# A nanobody against bacterial serine acetyltransferase

Target, serine acetyltransferase: MMIHPYNITITPYATLGKNVNILKGATIGISNGKRAGAPTIGNSVYIGINSTIIGGINIGDDVMIAPNTFVNCDIPSHSVVIGNPCKIVSKDNATKQYIYYKV

Starting nanobody: DVQLQESGGGSVQAGGSLTLSCTASGLIDSFIYFGWYRQAPGKERELIATIISKDIPNYKDSVQGRFIITRDNTGDNTKSTVTLQMNRLKPEDTAVYYCNTIDLRTAEETWGQGTRVTVSS

Computed backbone of the complex, before any changes:
Amino acid sequence: MMIHPYNITITPYATLGKNVNILKGATIGISNGKRAGAPTIGNSVYIGINSTIIGGINIGDDVMIAPNTFVNCDIPSHSVVIGNPCKIVSKDNATKQYIYYKV
Amino acid sequence: DVQLQESGGGSVQAGGSLTLSCTASGLIDSFIYFGWYRQAPGKERELIATIISKDIPNYKDSVQGRFIITRDNTGDNTKSTVTLQMNRLKPEDTAVYYCNTIDLRTAEETWGQGTRVTVSS
Repeated sequence: MMIHPYNITITPYATLGKNVNILKGATIGISNGKRAGAPTIGNSVYIGINSTIIGGINIGDDVMIAPNTFVNCDIPSHSVVIGNPCKIVSKDNATKQYIYYKV
Repeated sequence: DVQLQESGGGSVQAGGSLTLSCTASGLIDSFIYFGWYRQAPGKERELIATIISKDIPNYKDSVQGRFIITRDNTGDNTKSTVTLQMNRLKPEDTAVYYCNTIDLRTAEETWGQGTRVTVSS
């Protein structure tokens, strides 16, 4: 489930669902402070280039995390997430055109 | 091939305004993410404004409320213009400004050549 797996760092404590696409430079990590723990990530999640997801947070299904995005809070299903600090925008079918399924 | 060209740079007094344009060509439907970066002398290039899905912008705190990123698709899906309206300019906004896009399916980045902005006090 990794596309272009250069410089990808994933804590072994994270939980990932199906069809999670992780692009180069992405980090999925632990927080020891606020929101201690590791992320739980749902299904059909796009994690864009150079994005960071940290802490004991829940990311739902159908979530587009844009390139260069920093996530340290819960993300509802059907969302587009952009920026640092991140902005969350509700969107149905946020990932449909961009999730890569090639084996 | 995707090509980006910036224009609209120049010299302006503090408090003034400039509009930068980034003309993109060779686009396919996976190019929905564009950004503006700037690089001041002696500093690292920094991301200051982004736009995804044509209408979802995000800004670095230092430019929030002063800069406006917009994207215009003129009916030819292979081309787009991404605009950065810069208002209430400060001397610390002096930099070379670059536009960038990323193919969301391949992660390939494309950069423009840059346009220089000088803000004098």

Residues are numbered sequentially along each chain, not by an antibody scheme. All structures and binding outcomes here are computed predictions, with no assay behind them.

## The site

The target offers a loop containing Pro67 and Asn68, which meets the nanobody's CDR1 and framework. Target Val80, Ile82 and Val89 form a hydrophobic strand surface under CDR2, while CDR3 reaches target Tyr46, Ile49, Met64, Gln97 and Tyr98. Each step edits the parent sequence, the best design so far, and is compared with it. Edited residues always belong to the binder.

## Around the target's Pro67 loop

Step 1 changes Tyr33 to Gln, Lys54 to Asp, Pro57 to Lys and Leu104 to Met. Computed binding goes up. Gln33 keeps the hydrogen bond to the backbone of target Pro67, though it gives up target Ala66 and Asn68. Flexible Met104 still packs against target Pro67 and Tyr98 and retains the backbone bond to Tyr46. Asp54 makes no lasting contact, and Lys57 inherits a backbone bond to target Lys87. CDR2 gains packing on target Ile82, which may help, but no edit can be credited alone. This becomes the parent sequence.

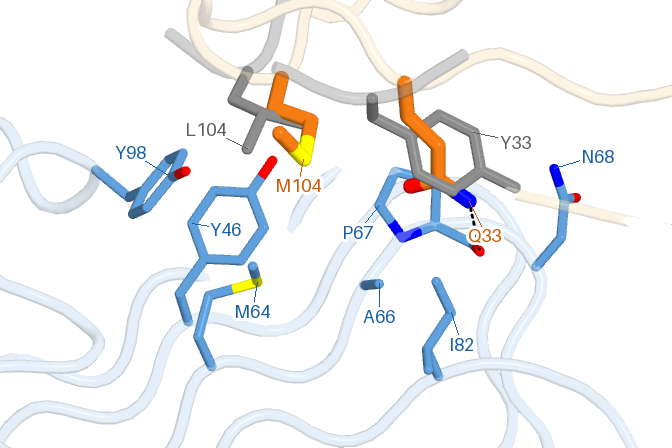
Leu104 to Met and Tyr33 to Gln near target Tyr46, Pro67 and Tyr98, with old side chains gray, new ones orange and target residues blue. These views use one predicted model apiece and draw its polar contacts as dashes; the text follows the consensus of the predictions, so the two can differ.

Step 2, Ile102 to Gly and Met104 to Ser, brings a large predicted loss. Both CDR3 residues stop packing on target Pro67, and the backbone bond to target Tyr46 disappears. Glycine and serine are probably too small to cover this nonpolar surface.

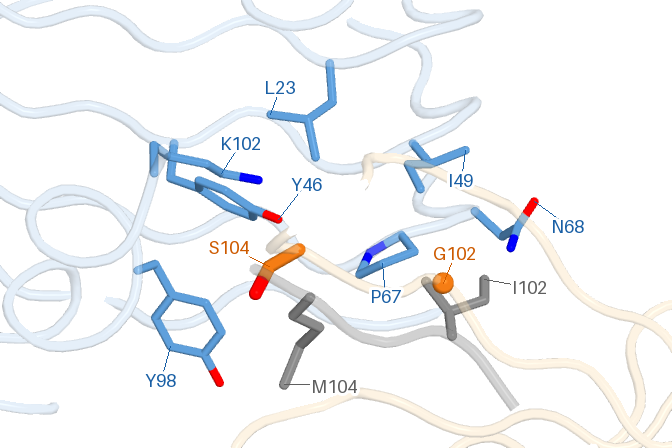
Met104 to Ser and Ile102 to Gly near target Tyr46, Ile49, Pro67 and Tyr98.

Step 3 combines Ile56 to Trp, Ile102 to Lys, Arg105 to Tyr and Thr106 to Ile. It scores far below the parent sequence, and no reliable complex is predicted. Plausible causes are a bulky ring against target Val80 and Ile82, and a charge where Ile102 covered target Pro67.

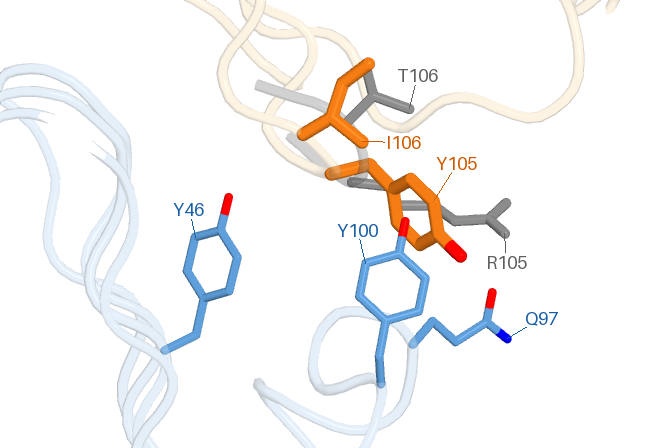
Arg105 to Tyr and Thr106 to Ile, overlaid on the parent pose near target Tyr46, Gln97 and Tyr100.

## The target's Ile82 strand and Tyr98 loop

In step 4, Asn58 to Ser with Met104 to Phe is predicted to impair binding severely. In CDR2, Ser58 keeps the hydrogen bonds to the backbone of target Ile82 and Pro85 but no longer packs on Gly83 or Lys87. Phe104 adds packing on target Tyr46 and Met64. The contacts do not readily explain so large a drop.

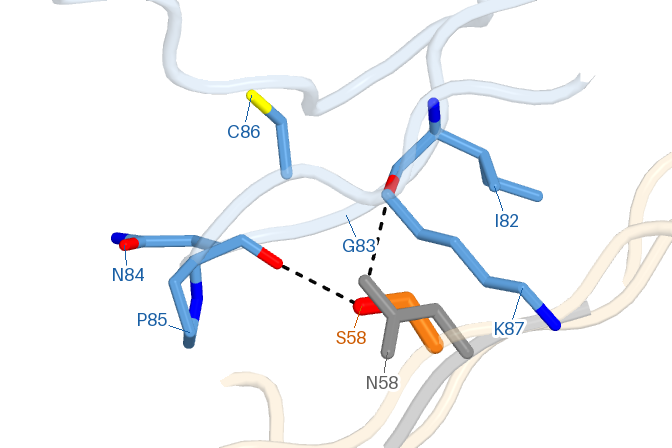
Asn58 to Ser beside target Ile82, Gly83, Pro85 and Lys87.

Step 5 makes Phe31 to Val, Lys57 to Asp, Tyr59 to Asn and Thr106 to Tyr, and computed binding goes down. Val31 in CDR1 still touches target Tyr98 but loses Gln97, while Asn59 and Tyr106 find no stable partner. Asp57 forms a salt bridge with target Lys87, yet this complementary charge is not enough to carry the combination.

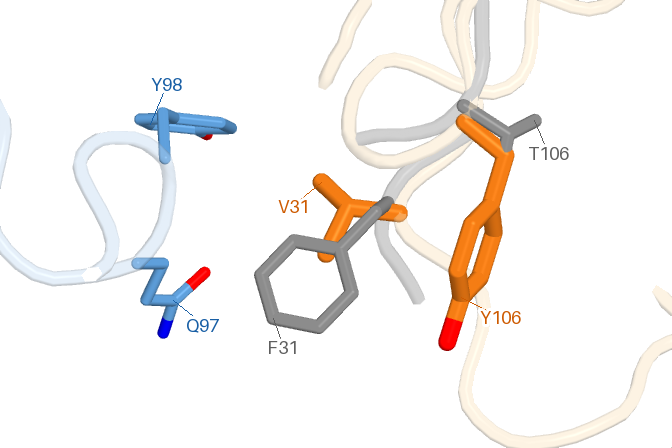
Phe31 to Val and Thr106 to Tyr, with target Gln97 and Tyr98.

Step 6 tries Asp29 to His, Gln33 to Tyr and Met104 to Phe. The predicted loss is large. His29 stays clear of the target, and the restored Tyr33 packs on target Pro67 without the backbone hydrogen bond. Phe104 again broadens its packing, while CDR2 loosens its hold on target Ile82. The rigid ring may fit at its neighbors' expense.

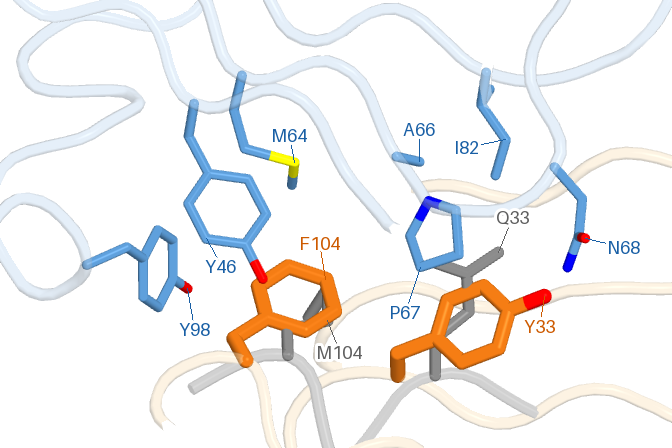
Met104 to Phe and Gln33 to Tyr near target Tyr46, Met64, Pro67 and Tyr98.

With Ile51 to Leu, Asn58 to Ser, Tyr59 to Trp and Glu109 to Ser, step 7 scores far below the parent sequence. The binder shifts, and Ser58 retains only its packing on target Ile82. Gln33 and framework Tyr37 lose their hydrogen bonds to target Pro67 and Asn68. New bonds from binder Ser30 to target Gln97 and Tyr98 apparently cannot compensate.

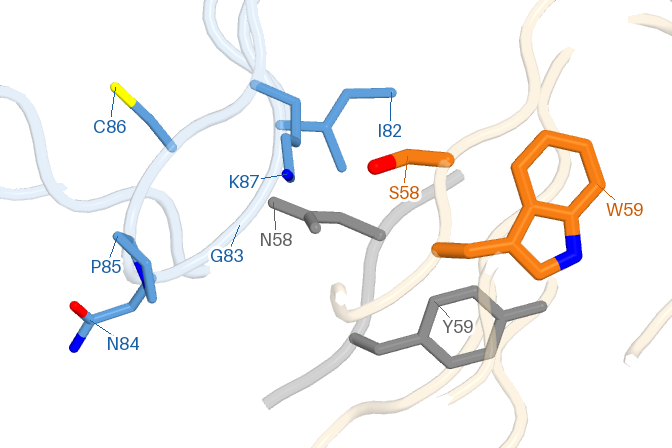
Asn58 to Ser and Tyr59 to Trp along the target segment from Ile82 to Lys87.

Step 8 introduces Thr50 to Ile, Ile56 to Phe, Ile102 to Pro and Glu109 to Arg. Computed binding falls steeply, leaving no dependable pose. The larger residues at 50 and 56 may crowd target Ile82, and proline may distort CDR3.

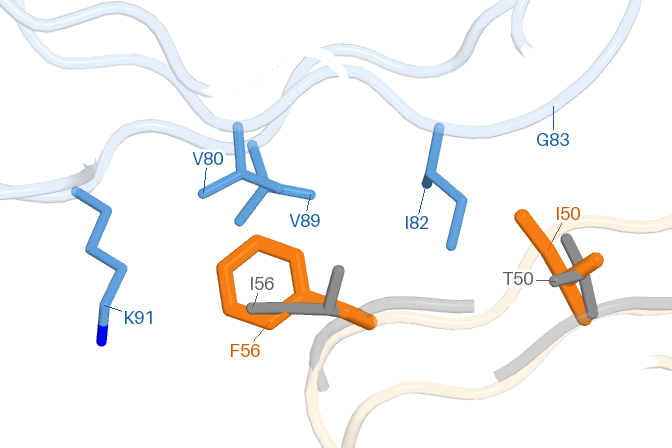
Ile56 to Phe and Thr50 to Ile, overlaid on the parent pose near target Val80, Ile82 and Val89.

Step 9 pairs Asn58 to Tyr with Ile102 to Thr, for a large predicted loss. Tyr58 packs on the same target residues as asparagine but lacks its hydrogen bonds. Thr102 lets go of target Pro67, suggesting that a branched shape is insufficient when the side chain is shorter and more polar.

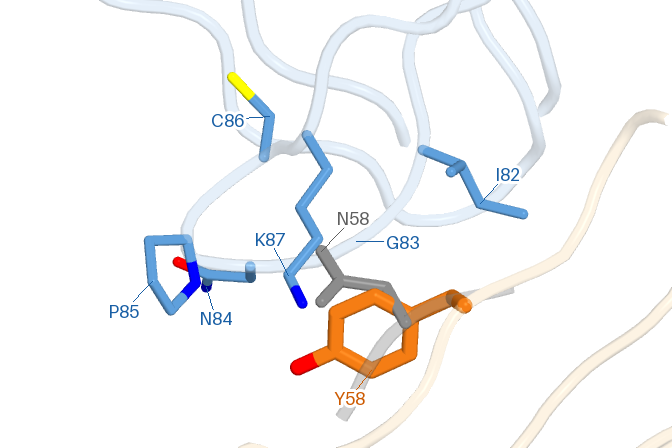
Asn58 to Tyr beside target Ile82, Gly83 and Lys87.

In step 10, Ile51 to Arg, Tyr59 to Val and Arg105 to Leu score far below the parent sequence, with the binder's placement uncertain. The original residues only graze the target, so lost contacts explain little. Position 51 usually faces a nanobody's core, where arginine could disturb the fold.

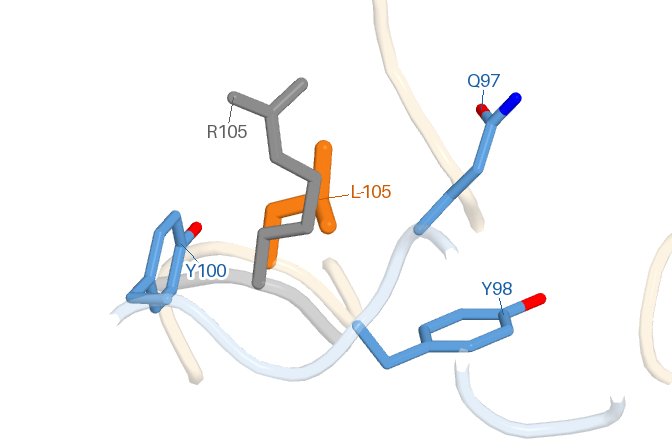
Arg105 to Leu, overlaid on the parent pose near target Gln97, Tyr98 and Tyr100.

## The target's Val80, Ile82 and Val89 patch

Step 11, Ile56 to Tyr and Glu109 to His, is predicted to impair binding greatly and yields no credible complex. Glu109 has no persistent contact in the parent sequence, so suspicion falls on the ring replacing Ile56 against target Val80 and Ile82.

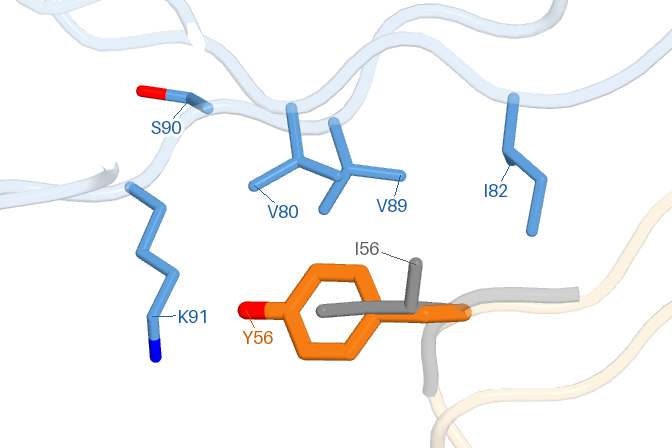
Ile56 to Tyr, overlaid on the parent pose near target Val80, Ile82 and Val89.

Step 12 changes Phe31 to Gly, Ile56 to Phe, Met104 to Ser and Glu109 to Leu. Computed binding drops sharply, again without a trustworthy pose. The edits at 56 and 104 recur from earlier predicted losses, and together they alter the packing on both target Ile82 and Pro67.

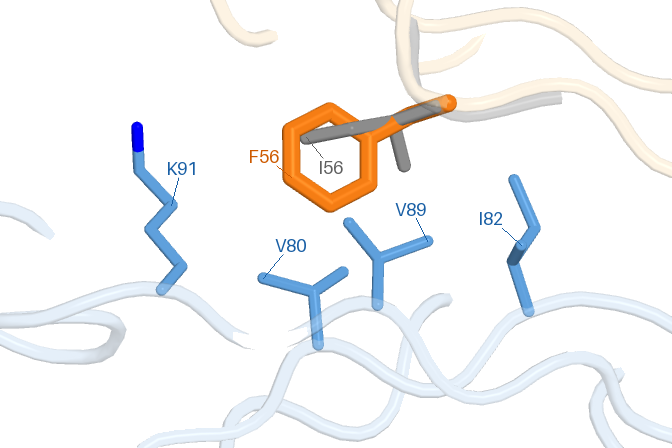
Ile56 to Phe, overlaid on the parent pose near target Val80, Ile82 and Val89.

Step 13 makes Asn58 to Ala and Ala107 to Ser, and the result is a predicted gain. Ala58 gives up asparagine's hydrogen bonds and packs only on target Ile82. Ser107, like the alanine before it, just brushes target Leu23, Lys24 and Ile49, while Met104 gains target Met64. A methyl group may suit Ile82 because it buries no polar atoms, although the accompanying edits prevent a clean comparison with serine or tyrosine. This variant is the new parent sequence.

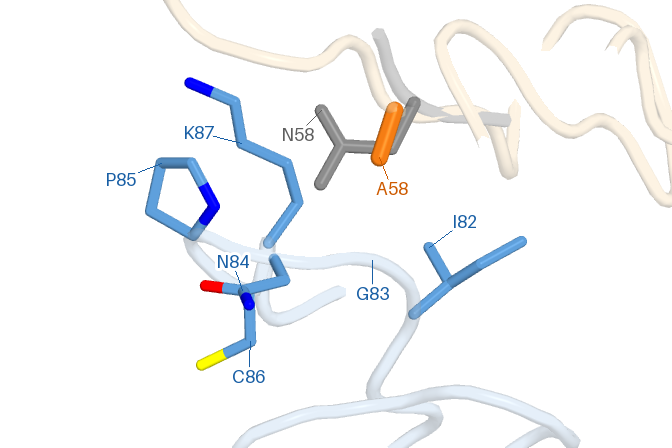
Asn58 to Ala beside target Ile82, Gly83, Pro85 and Lys87.

In step 14, Ser30 to Asn, Phe31 to Tyr and Ile56 to Val leave computed binding essentially unchanged. Asn30 and Tyr31 reproduce the old contacts around target Tyr98. Val56 loses target Val80 but holds Ile82 and Val89, so a slightly smaller branched hydrocarbon seems acceptable. The edits are not kept.

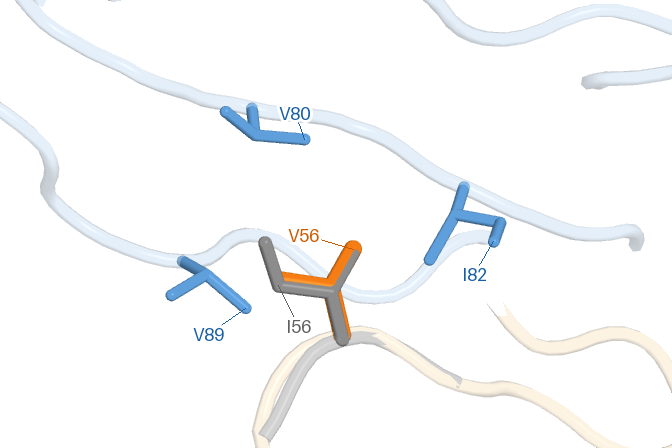
Ile56 to Val against target Val80, Ile82 and Val89.

Step 15 combines Ile52 to Asn, Asp55 to Tyr and Ile102 to Phe. It scores far below the parent sequence, and the model cannot place it with confidence. Asparagine would bring a polar amide against target Ile82, and phenylalanine may be too broad for the space by target Ile49 and Pro67.

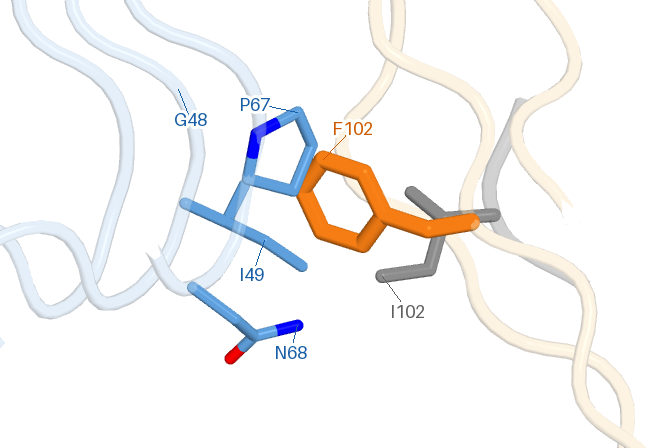
Ile102 to Phe, overlaid on the parent pose near target Ile49, Pro67 and Asn68.

## CDR1, CDR3 and the target's Gln97 and Tyr98

Step 16, Asp29 to His, Phe31 to Gly and Ile32 to Tyr, is predicted to improve binding. His29 and Tyr32 make no sustained contact, and Gly31 surrenders the ring's packing on target Gln97 and Tyr98. Binder Arg105 now hydrogen-bonds to Gln97 and packs on Tyr98, perhaps using the vacated room. His29 and Gly31 also appear in earlier predicted losses, so their value may depend on context. All three edits enter the parent sequence.

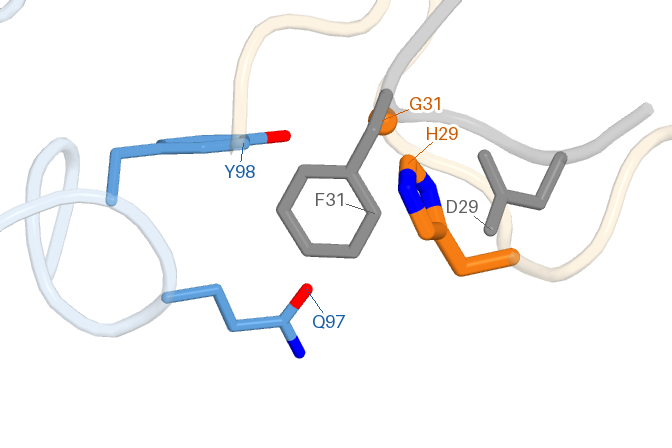
Phe31 to Gly and Asp29 to His, with target Gln97 and Tyr98.

Step 17 tests Asp55 to Asn and Ser107 to Lys. Computed binding goes far down. Asn55 loses a faint contact with target Lys87 and Val89. Lys107 forms a salt bridge with target Asp61, outside the original site, while Ile102 and Glu109 leave target Ile49. The new charge pair may draw CDR3 out of position.

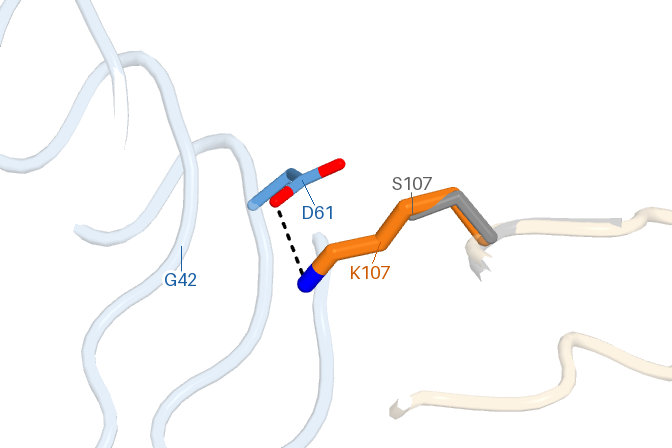
Ser107 to Lys near target Gly42 and Asp61, with the parent binder overlaid on the new pose.

Step 18 makes Ile56 to Gly, Tyr59 to Gly and Arg105 to Ile, giving a large predicted loss and no reliable pose. Gly56 has no side chain to cover the target's hydrophobic strands, and the glycines may loosen CDR2. Isoleucine cannot replace arginine's hydrogen bond to target Gln97.

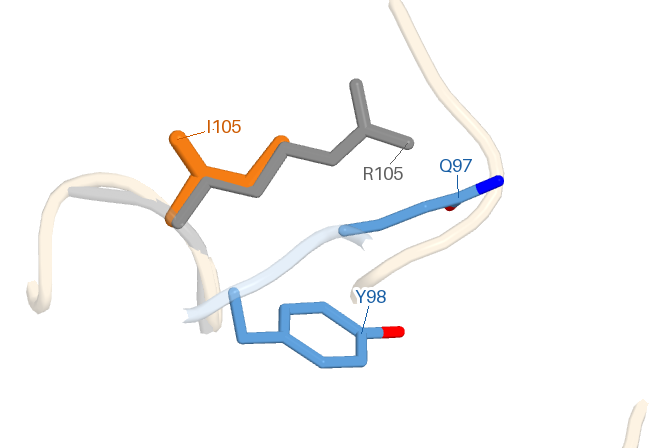
Arg105 to Ile, overlaid on the parent pose near target Gln97 and Tyr98.

## The whole interface

The best design comes from step 16 and also carries the edits of steps 1 and 13. It scores far above the starting nanobody, and its interface is predicted with confidence.

Final nanobody: DVQLQESGGGSVQAGGSLTLSCTASGLIHSGYQFGWYRQAPGKERELIATIISDDIKAYKDSVQGRFIITRDNTGDNTKSTVTLQMNRLKPEDTAVYYCNTIDMRTSEETWGQGTRVTVSS

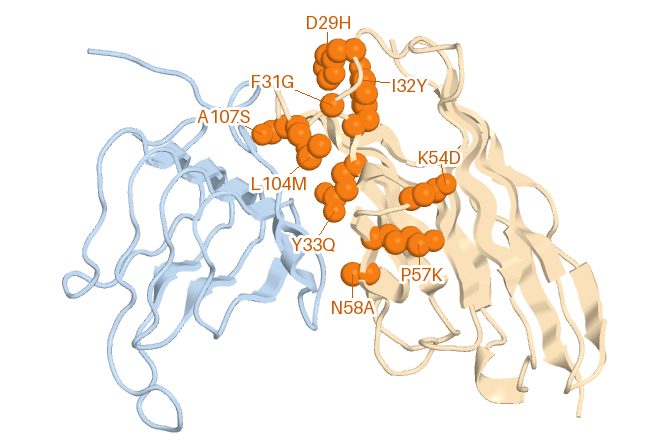
The final complex, with the target pale blue, the binder pale orange and side chains that differ from the start shown as orange spheres.

The predictions favor compact side chains over target Ile82: binder Thr50, Ile52, Ala58 and Ile56, for which valine also serves. In CDR3 they favor Ile102 against target Ile49 and Pro67, and flexible Met104 across target Met64, Pro67 and Tyr98, with its backbone bonded to Tyr46. Polar anchors complete the interface: binder Gln33 to the backbone of target Pro67, Tyr37 to target Asn68, and Arg105 to target Gln97, with room left at binder position 31.

The predictions disfavor aromatics or glycine at binder position 56, phenylalanine or serine at 104, and every replacement tried for Ile102 or Arg105, although these edits always come with others. Added salt bridges and extra contacts do not by themselves raise computed binding. The favored designs cover the target's hydrophobic patches with closely fitting, mostly aliphatic side chains.